# Mutations in a nanobody modelled against the Head Tail Connector Protein

Target, the Head Tail Connector Protein: MSDVVGAVDLETAKKQLRVEYTEDDALITAYIAAATAQCEQICGREIVKRTDSNALCESVDTVPAAVKTWVLLTVTDLYEKRGASESPVATGRRFYDHLLDGYRTF

Starting nanobody, numbered sequentially along the chain: QVQLQESGGGSVQAGGSLKLSCAASGRTSYLIAMGWFRQAPGQDREFVATILSTGMTFYADSVKGRFTISRDNAKNTGYLQMNSLKPEDTAVYYCAALYRPSRRSSEFDEYWGQGTQVTVSS

All structures and binding effects described here were predicted by computation, and none was measured experimentally.

## Met56Thr + Glu107Tyr

The starting nanobody served as the baseline. Its Met56, in CDR2, rested against the target's Lys15 and Gln16, while Glu107, in CDR3, only grazed Arg93. Replacing them with threonine and tyrosine sent computed binding sharply down, and the mutant was discarded. No reliable pose emerged. Threonine may have lacked the reach of methionine, but the two mutations could not be judged separately.

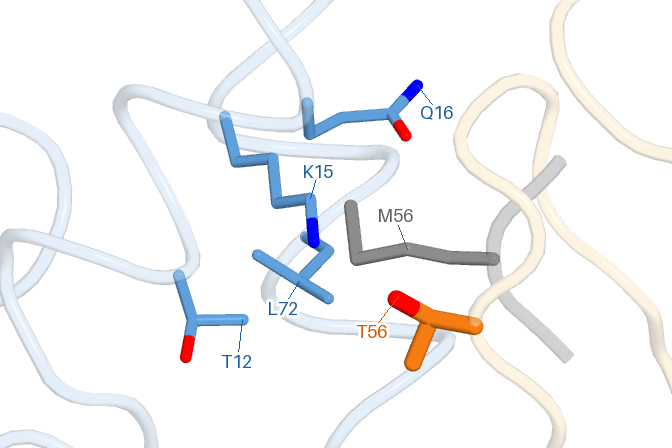
Met56Thr near the target's Thr12, Lys15, Gln16 and Leu72, with the old side chain gray, the new one orange and target residues blue. Dashes in these pictures mark polar contacts in a single prediction; the description keeps to bonds found in a majority of the models.

## Thr54Gln

Thr54, in CDR2, hydrogen-bonded to the target's Gln16 and lay against both Gln16 and Arg18. With glutamine there, computed binding was essentially unchanged, and the baseline stood. Gln54 kept the packing but lost the hydrogen bond, which suggested that this bond was dispensable or that new contact between the nanobody's Phe37 and the target's Leu99 offset it.

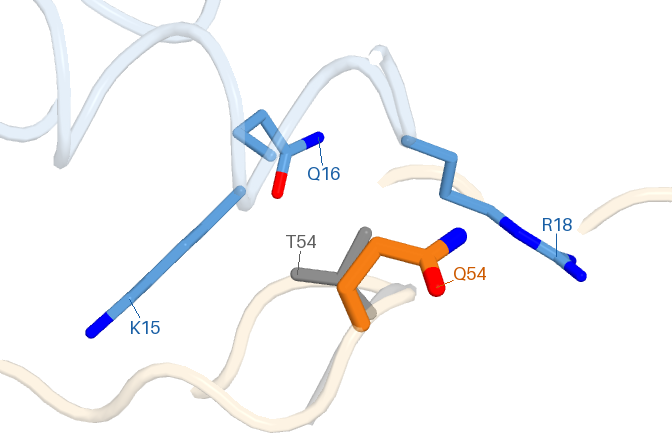
Thr54Gln beside the target's Lys15, Gln16 and Arg18.

## Glu107Ile + Glu110Asp

Glu107 lay at the fringe of the interface. Glu110, also in CDR3, formed a salt bridge with the target's Arg94, and both packed against Arg94 and Phe95 and hydrogen-bonded to their backbone. The double mutant was a better predicted binder and became the baseline. Ile107 made no lasting contact, whereas Asp110 preserved the polar bonds and now lay against Arg93 and Arg94. The nanobody's Phe37 also reached the target's Leu99. The shorter acid may have fitted more snugly, although neither mutation was tested alone.

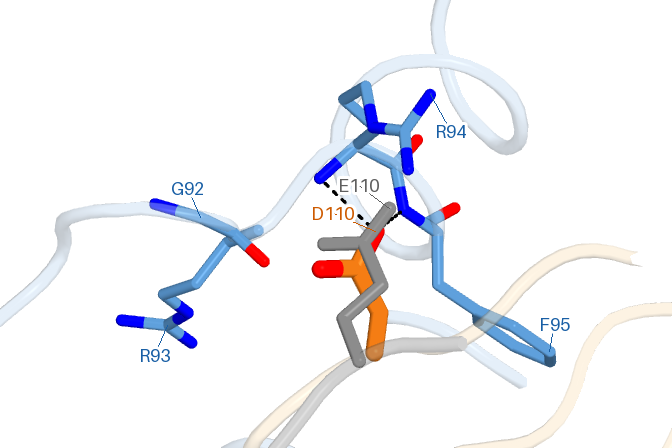
Glu110Asp with the target's Gly92, Arg93, Arg94 and Phe95.

## Asp110Tyr

Asp110, with its salt bridge to the target's Arg94 and its hydrogen bonds to the neighbouring backbone, was changed to tyrosine. Computed binding fell steeply, so aspartate was retained. Tyr110 merely leaned on the target's Phe95, and the nanobody's Ser53 lost its backbone hydrogen bond to Arg18. A bulky, neutral ring evidently could not replace a carboxylate suited to both a positive charge and backbone amides.

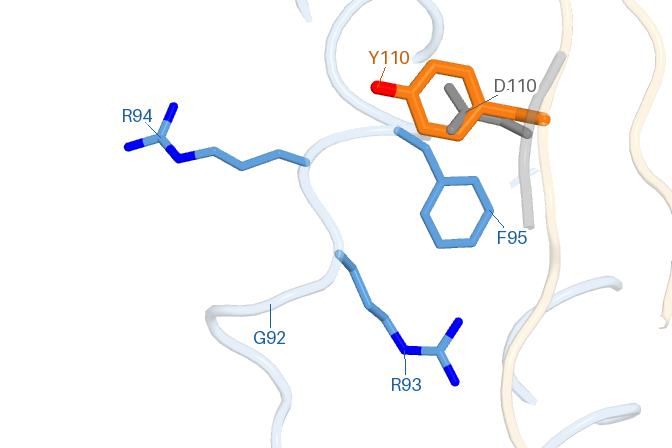
Asp110Tyr at the target's Gly92, Arg93, Arg94 and Phe95.

## Leu52Val + Leu98Ile

Both mutations moved a branch closer to the backbone. Leu52, in CDR2, touched the target's Gln16, and Leu98, in CDR3, touched Leu73 and Tyr96. The result was a poorer predicted binder that was not kept. Val52 still met Gln16, while Ile98 exchanged Leu73 for Phe95, and the nanobody's Phe108 gained contact with Arg93. Side-chain shape may therefore have mattered beyond hydrophobicity, at one position or both.

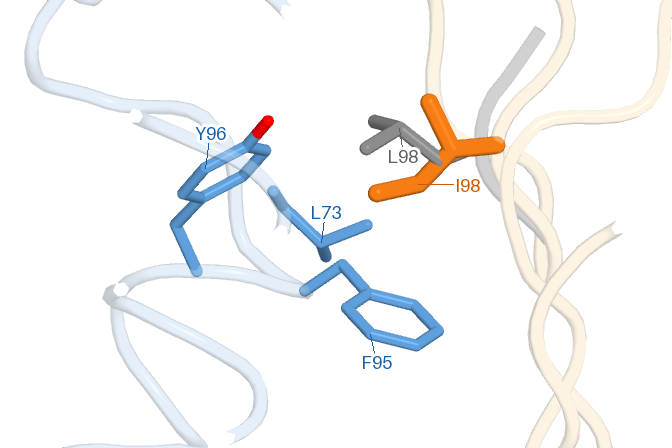
Leu98Ile among the target's Leu73, Phe95 and Tyr96.

## Ala96Tyr + Arg100Tyr + Ser106Phe + Asp110Ser

These mutations all lay in CDR3. Ala96 sat against the target's Phe95, Arg100 paired with Glu80, Ser106 contacted Lys81 and shared a backbone hydrogen bond with it, and Asp110 held Arg94. Computed binding dropped heavily, and the mutant was set aside. It could not be placed with confidence. Removing salt-bridging charges while adding bulky rings offered several plausible causes, none isolated.

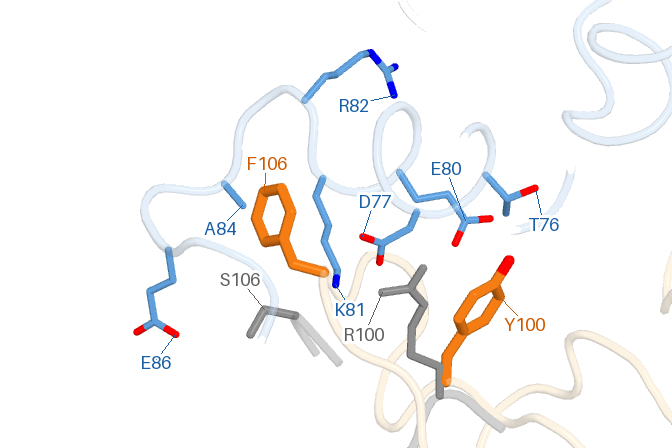
Ser106Phe and Arg100Tyr laid onto the earlier design's pose, near the target's Asp77, Glu80, Lys81 and Glu86.

## Ile107Thr + Asp110Tyr

Ile107 had no stable partner on the target, while Asp110 was bonded to Arg94 and Phe95. This pair of mutations gave a much poorer predicted binder, and the baseline remained. No dependable pose was found. Since Asp110Tyr had been damaging alone, it was the likely cause, and Thr107 did not rescue it.

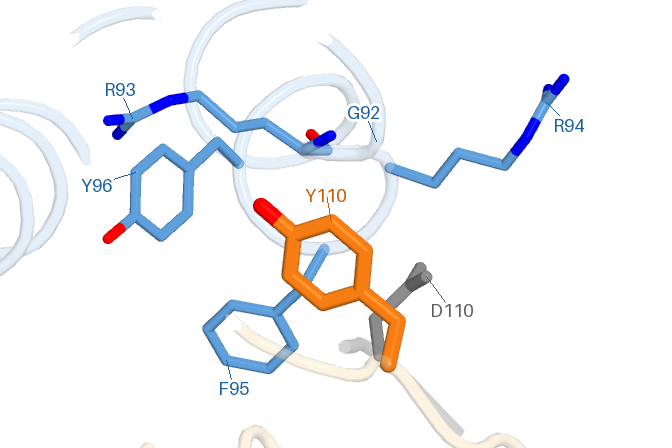
Asp110Tyr alongside the target's stretch from Gly92 to Tyr96.

## Phe58Gln

The ring of Phe58, in CDR2, covered the target's helical residues Ala65, Lys68 and Leu72. Glutamine lowered computed binding greatly and was rejected. It only skimmed those residues and Thr69, and the nanobody's Ser53 and Asp110 lost backbone hydrogen bonds to Arg18 and Arg94, respectively. A polar amide was probably a poor match for a patch formed by alanine, leucine and the hydrocarbon stem of lysine.

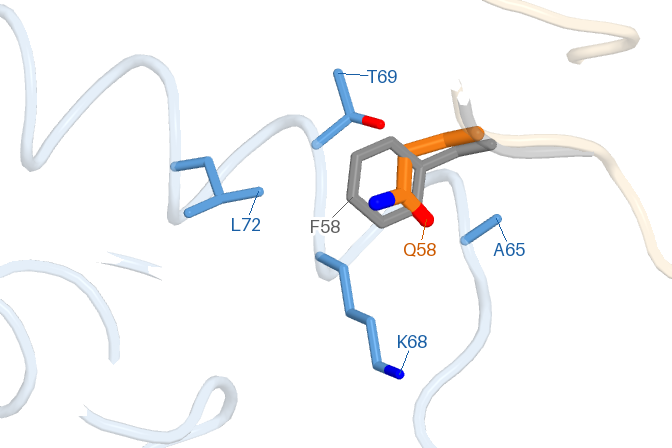
Phe58Gln facing the target's Ala65, Lys68, Thr69 and Leu72.

## Ser106Val

Ser106 lay against the target's Lys81, with a backbone hydrogen bond between them. The valine mutant was about equal to the baseline as a predicted binder and was not adopted. Val106 kept the packing without the bond, implying that the bond contributed little.

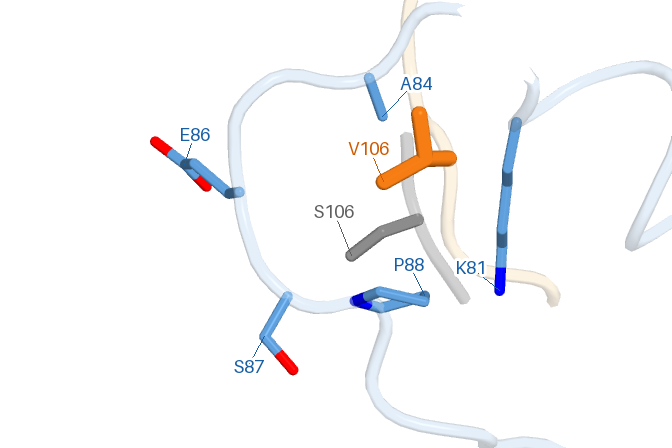
Ser106Val near the target's Lys81, Ala84, Glu86, Ser87 and Pro88.

## Ile107Leu

Ile107, which made no persistent target contact, was replaced by its isomer leucine. Computed binding held level, and isoleucine stayed. Leu107 only brushed the target's Glu86, Thr91 and Arg93, probably too lightly for its shape to matter.

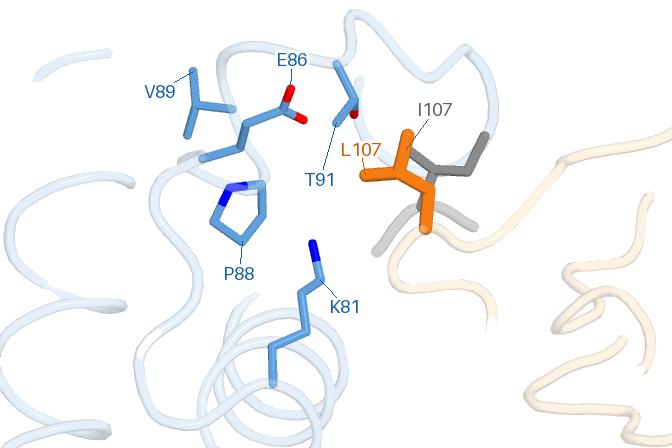
Ile107Leu with the target's Lys81, Glu86, Pro88, Val89 and Thr91.

## Ala33Leu + Phe58Val

Ala33, in CDR1, fitted against the target's Leu73 and Phe95, and Phe58 covered Ala65, Lys68 and Leu72. Enlarging the former and shrinking the latter produced a far poorer predicted binder, which was dropped. Its placement on the target was uncertain. Leucine may have crowded a tight space, valine may have been too short, or both.

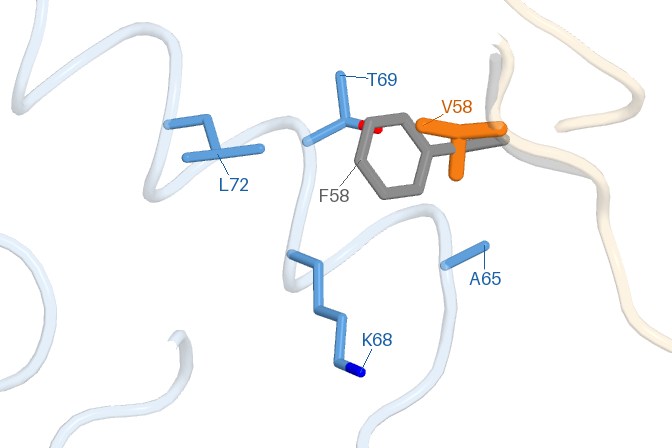
Phe58Val opposite the target's Ala65, Lys68, Thr69 and Leu72.

## Tyr59Phe

Tyr59, in CDR2, had only marginal contact with the target's Ala65. Removing its hydroxyl made no appreciable difference to computed binding, and the baseline was kept. Phe59 was equally peripheral, so the hydroxyl appeared to play little part at the interface.

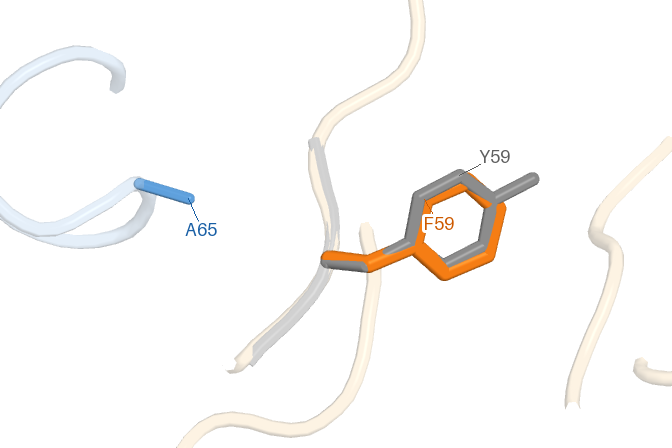
Tyr59Phe next to the target's Ala65.

## Phe58Leu

Phe58, over the target's Ala65, Lys68 and Leu72, was next changed to leucine. Computed binding stayed about the same, and phenylalanine remained. Leu58 packed only against Ala65, and the nanobody's Asp110 lost its hydrogen bond to the Arg94 backbone, so the contacts did not account for this tolerance. The contrast with glutamine suggested that hydrophobic character mattered more than aromaticity.

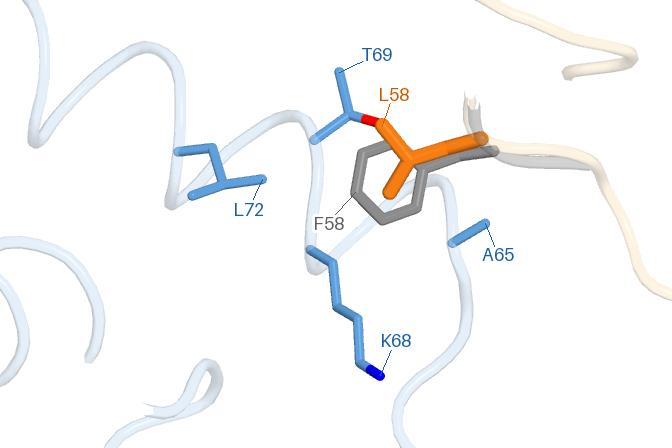
Phe58Leu by the target's Ala65, Lys68, Thr69 and Leu72.

## Ser106Thr

Ser106, the partner of the target's Lys81, gained a methyl group. The mutant was neither a better nor a poorer predicted binder and was not carried forward. Thr106 preserved both the packing and the backbone hydrogen bond. As with valine, there seemed to be room for a small branch but no reward for it.

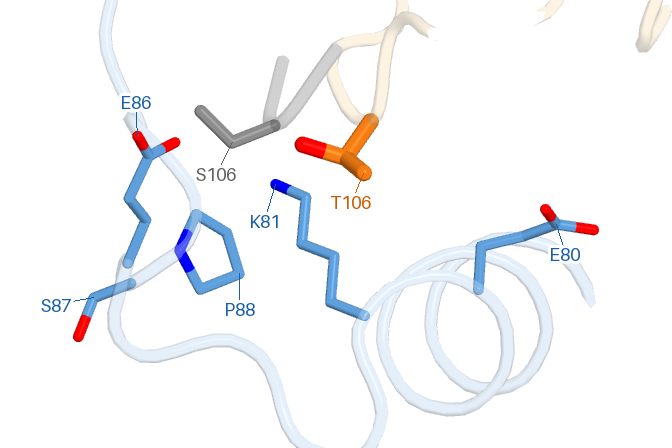
Ser106Thr near the target's Glu80, Lys81, Glu86, Ser87 and Pro88.

## Tyr59Asp + Leu98Trp

Tyr59 grazed the target's Ala65, while Leu98 nestled against Leu73 and Tyr96. With aspartate and tryptophan in their places, computed binding went down, leaving the baseline intact. Asp59 remained peripheral. Trp98 traded Leu73 for Leu99, and the target's Arg94 lost a backbone hydrogen bond to Asp110 and contact with Trp112. The large indole may have displaced its neighbours, though an effect of Asp59 could not be excluded.

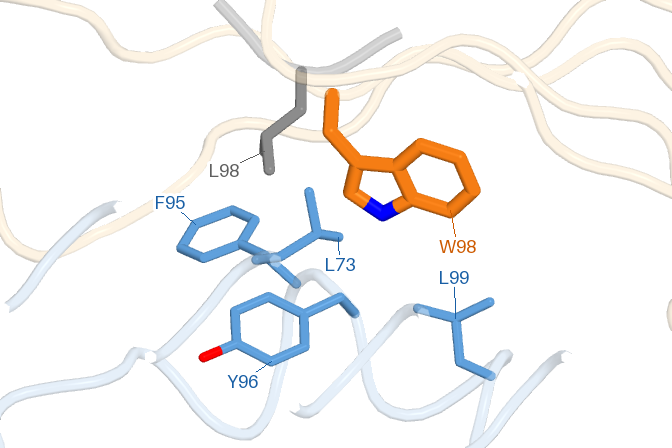
Leu98Trp among the target's Leu73, Phe95, Tyr96 and Leu99.

## Phe108His

Phe108, in CDR3, rested on the target's Asp77 and Tyr96. Computed binding went up with histidine, and this mutant became the baseline. His108 stayed against Asp77, hydrogen-bonded to it and added a backbone hydrogen bond with Thr91, although the nanobody's Ser106 lost its bond to Lys81. A ring able to form hydrogen bonds probably suited these polar surroundings better than a purely nonpolar one.

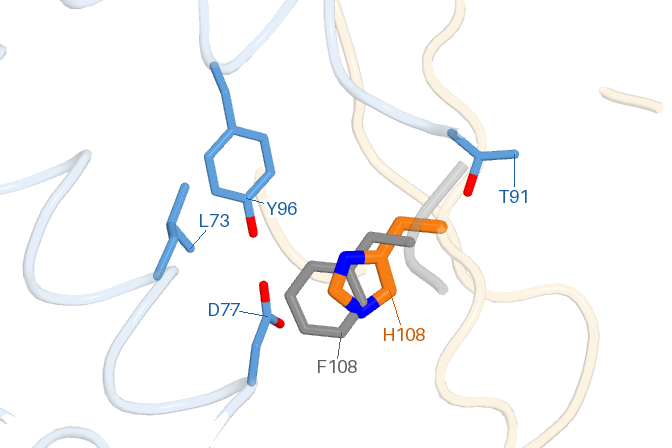
Phe108His with the target's Leu73, Asp77, Thr91 and Tyr96.

## Ser102Gly

Ser102, in CDR3, had no regular contact with the target. Glycine left computed binding much as it was and was not retained. It too stayed clear of the target, and any added loop flexibility had no evident effect.

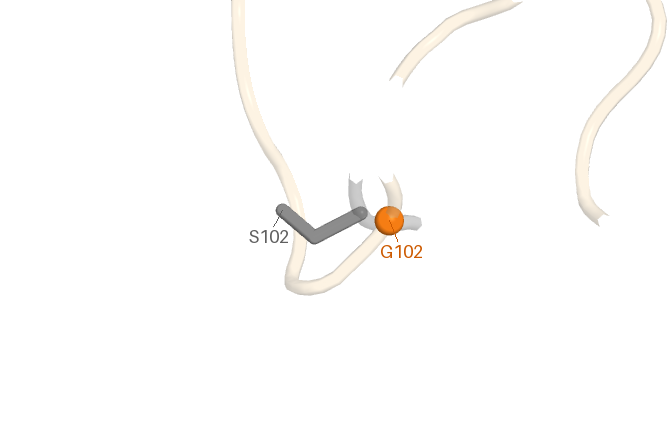
Ser102Gly, with no target residue close enough to be drawn.

## Ile32Arg + Ser53Asp + Ser106Thr + Ile107Glu

Ile32 in CDR1, Ser53 in CDR2 and Ile107 in CDR3 only brushed the target's Leu73, Arg18 and Thr91, respectively. Ser106 now touched Lys81 and hydrogen-bonded to Glu86. Together the mutations yielded a better predicted binder, which replaced the baseline.

Arg32 lay along the target's Leu73 and Thr76 and formed a salt bridge with Glu80. Asp53 hydrogen-bonded to Gln16 and engaged Arg18 through a salt bridge and a backbone hydrogen bond. Thr106 met Pro88, and the restored Glu107 grazed Ala90. The nanobody's Tyr30 also bonded to Arg18, while His108 lost its bond to Asp77. The new charge pairs offered the likeliest explanation, but credit could not be assigned to one mutation.

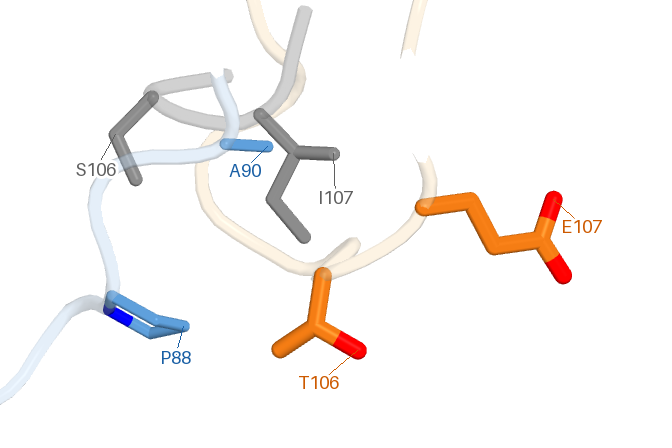
Ser106Thr and Ile107Glu near the target's Pro88 and Ala90, with the old binder laid onto the new pose.

## Arg32Ser

Arg32, which spanned the target's Leu73, Thr76 and Glu80, was shortened to serine. Computed binding declined, so arginine was kept. Ser32 scarcely reached Leu73 and made no salt bridge. The nanobody's Tyr30 and Asp110 lost hydrogen bonds to Arg18 and Phe95, although His108 regained its bond to Asp77. Arginine probably contributed through both its long stem and its charged tip.

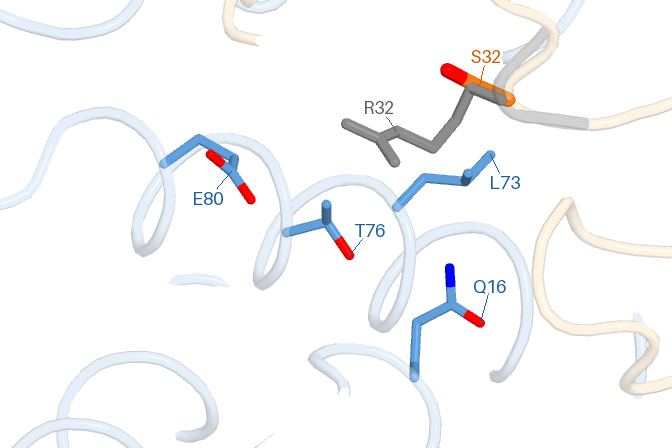
Arg32Ser facing the target's Gln16, Leu73, Thr76 and Glu80.

## The resulting design and the target's preferences

The best design carried Ile32Arg + Ser53Asp + Ser106Thr + Phe108His + Glu110Asp, with position 107 back at its original glutamate. It was a far better predicted binder than the starting nanobody, and its interface was modelled with confidence.

Its sequence: QVQLQESGGGSVQAGGSLKLSCAASGRTSYLRAMGWFRQAPGQDREFVATILDTGMTFYADSVKGRFTISRDNAKNTGYLQMNSLKPEDTAVYYCAALYRPSRRSTEHDDYWGQGTQVTVSS

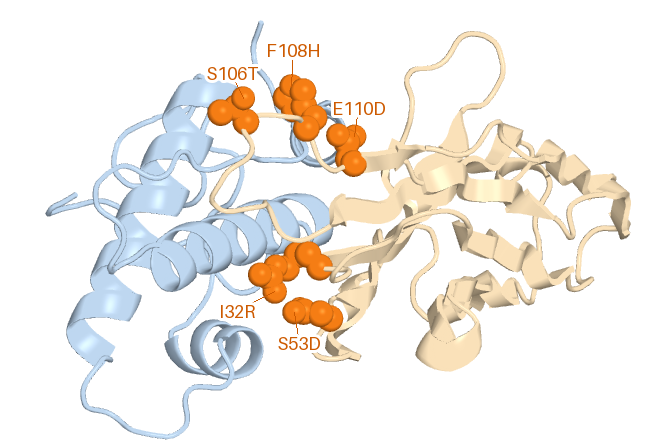
The whole final complex, with the target pale blue, the binder pale orange and the side chains that differ from the start as orange spheres.

The predictions favored a hydrophobic centre bordered by matched charges. The nanobody's Ala33, Phe37, Phe47, Ala96, Leu98 and Trp112 together covered the target's Leu73, Phe95, Tyr96, His98 and Leu99. Position 58 called for a sizeable nonpolar side chain, phenylalanine or leucine, near the target's Ala65. Around this centre, the models favored an acid at 110 for the target's Arg94, arginine at 32 for Glu80, histidine at 108 near Asp77 and Thr91, and, less certainly, aspartate at 53 for Arg18. Conservative changes at nanobody positions 54, 59, 102, 106 and 107 mattered little.

The clearest things to avoid, according to the predictions, were tyrosine at 110, glutamine at 58 and serine at 32. Enlarging Ala33 or Ala96, shortening Leu52 or Met56, and reshaping Leu98 also accompanied lower computed binding, but only in combined mutants, so those cautions remained tentative.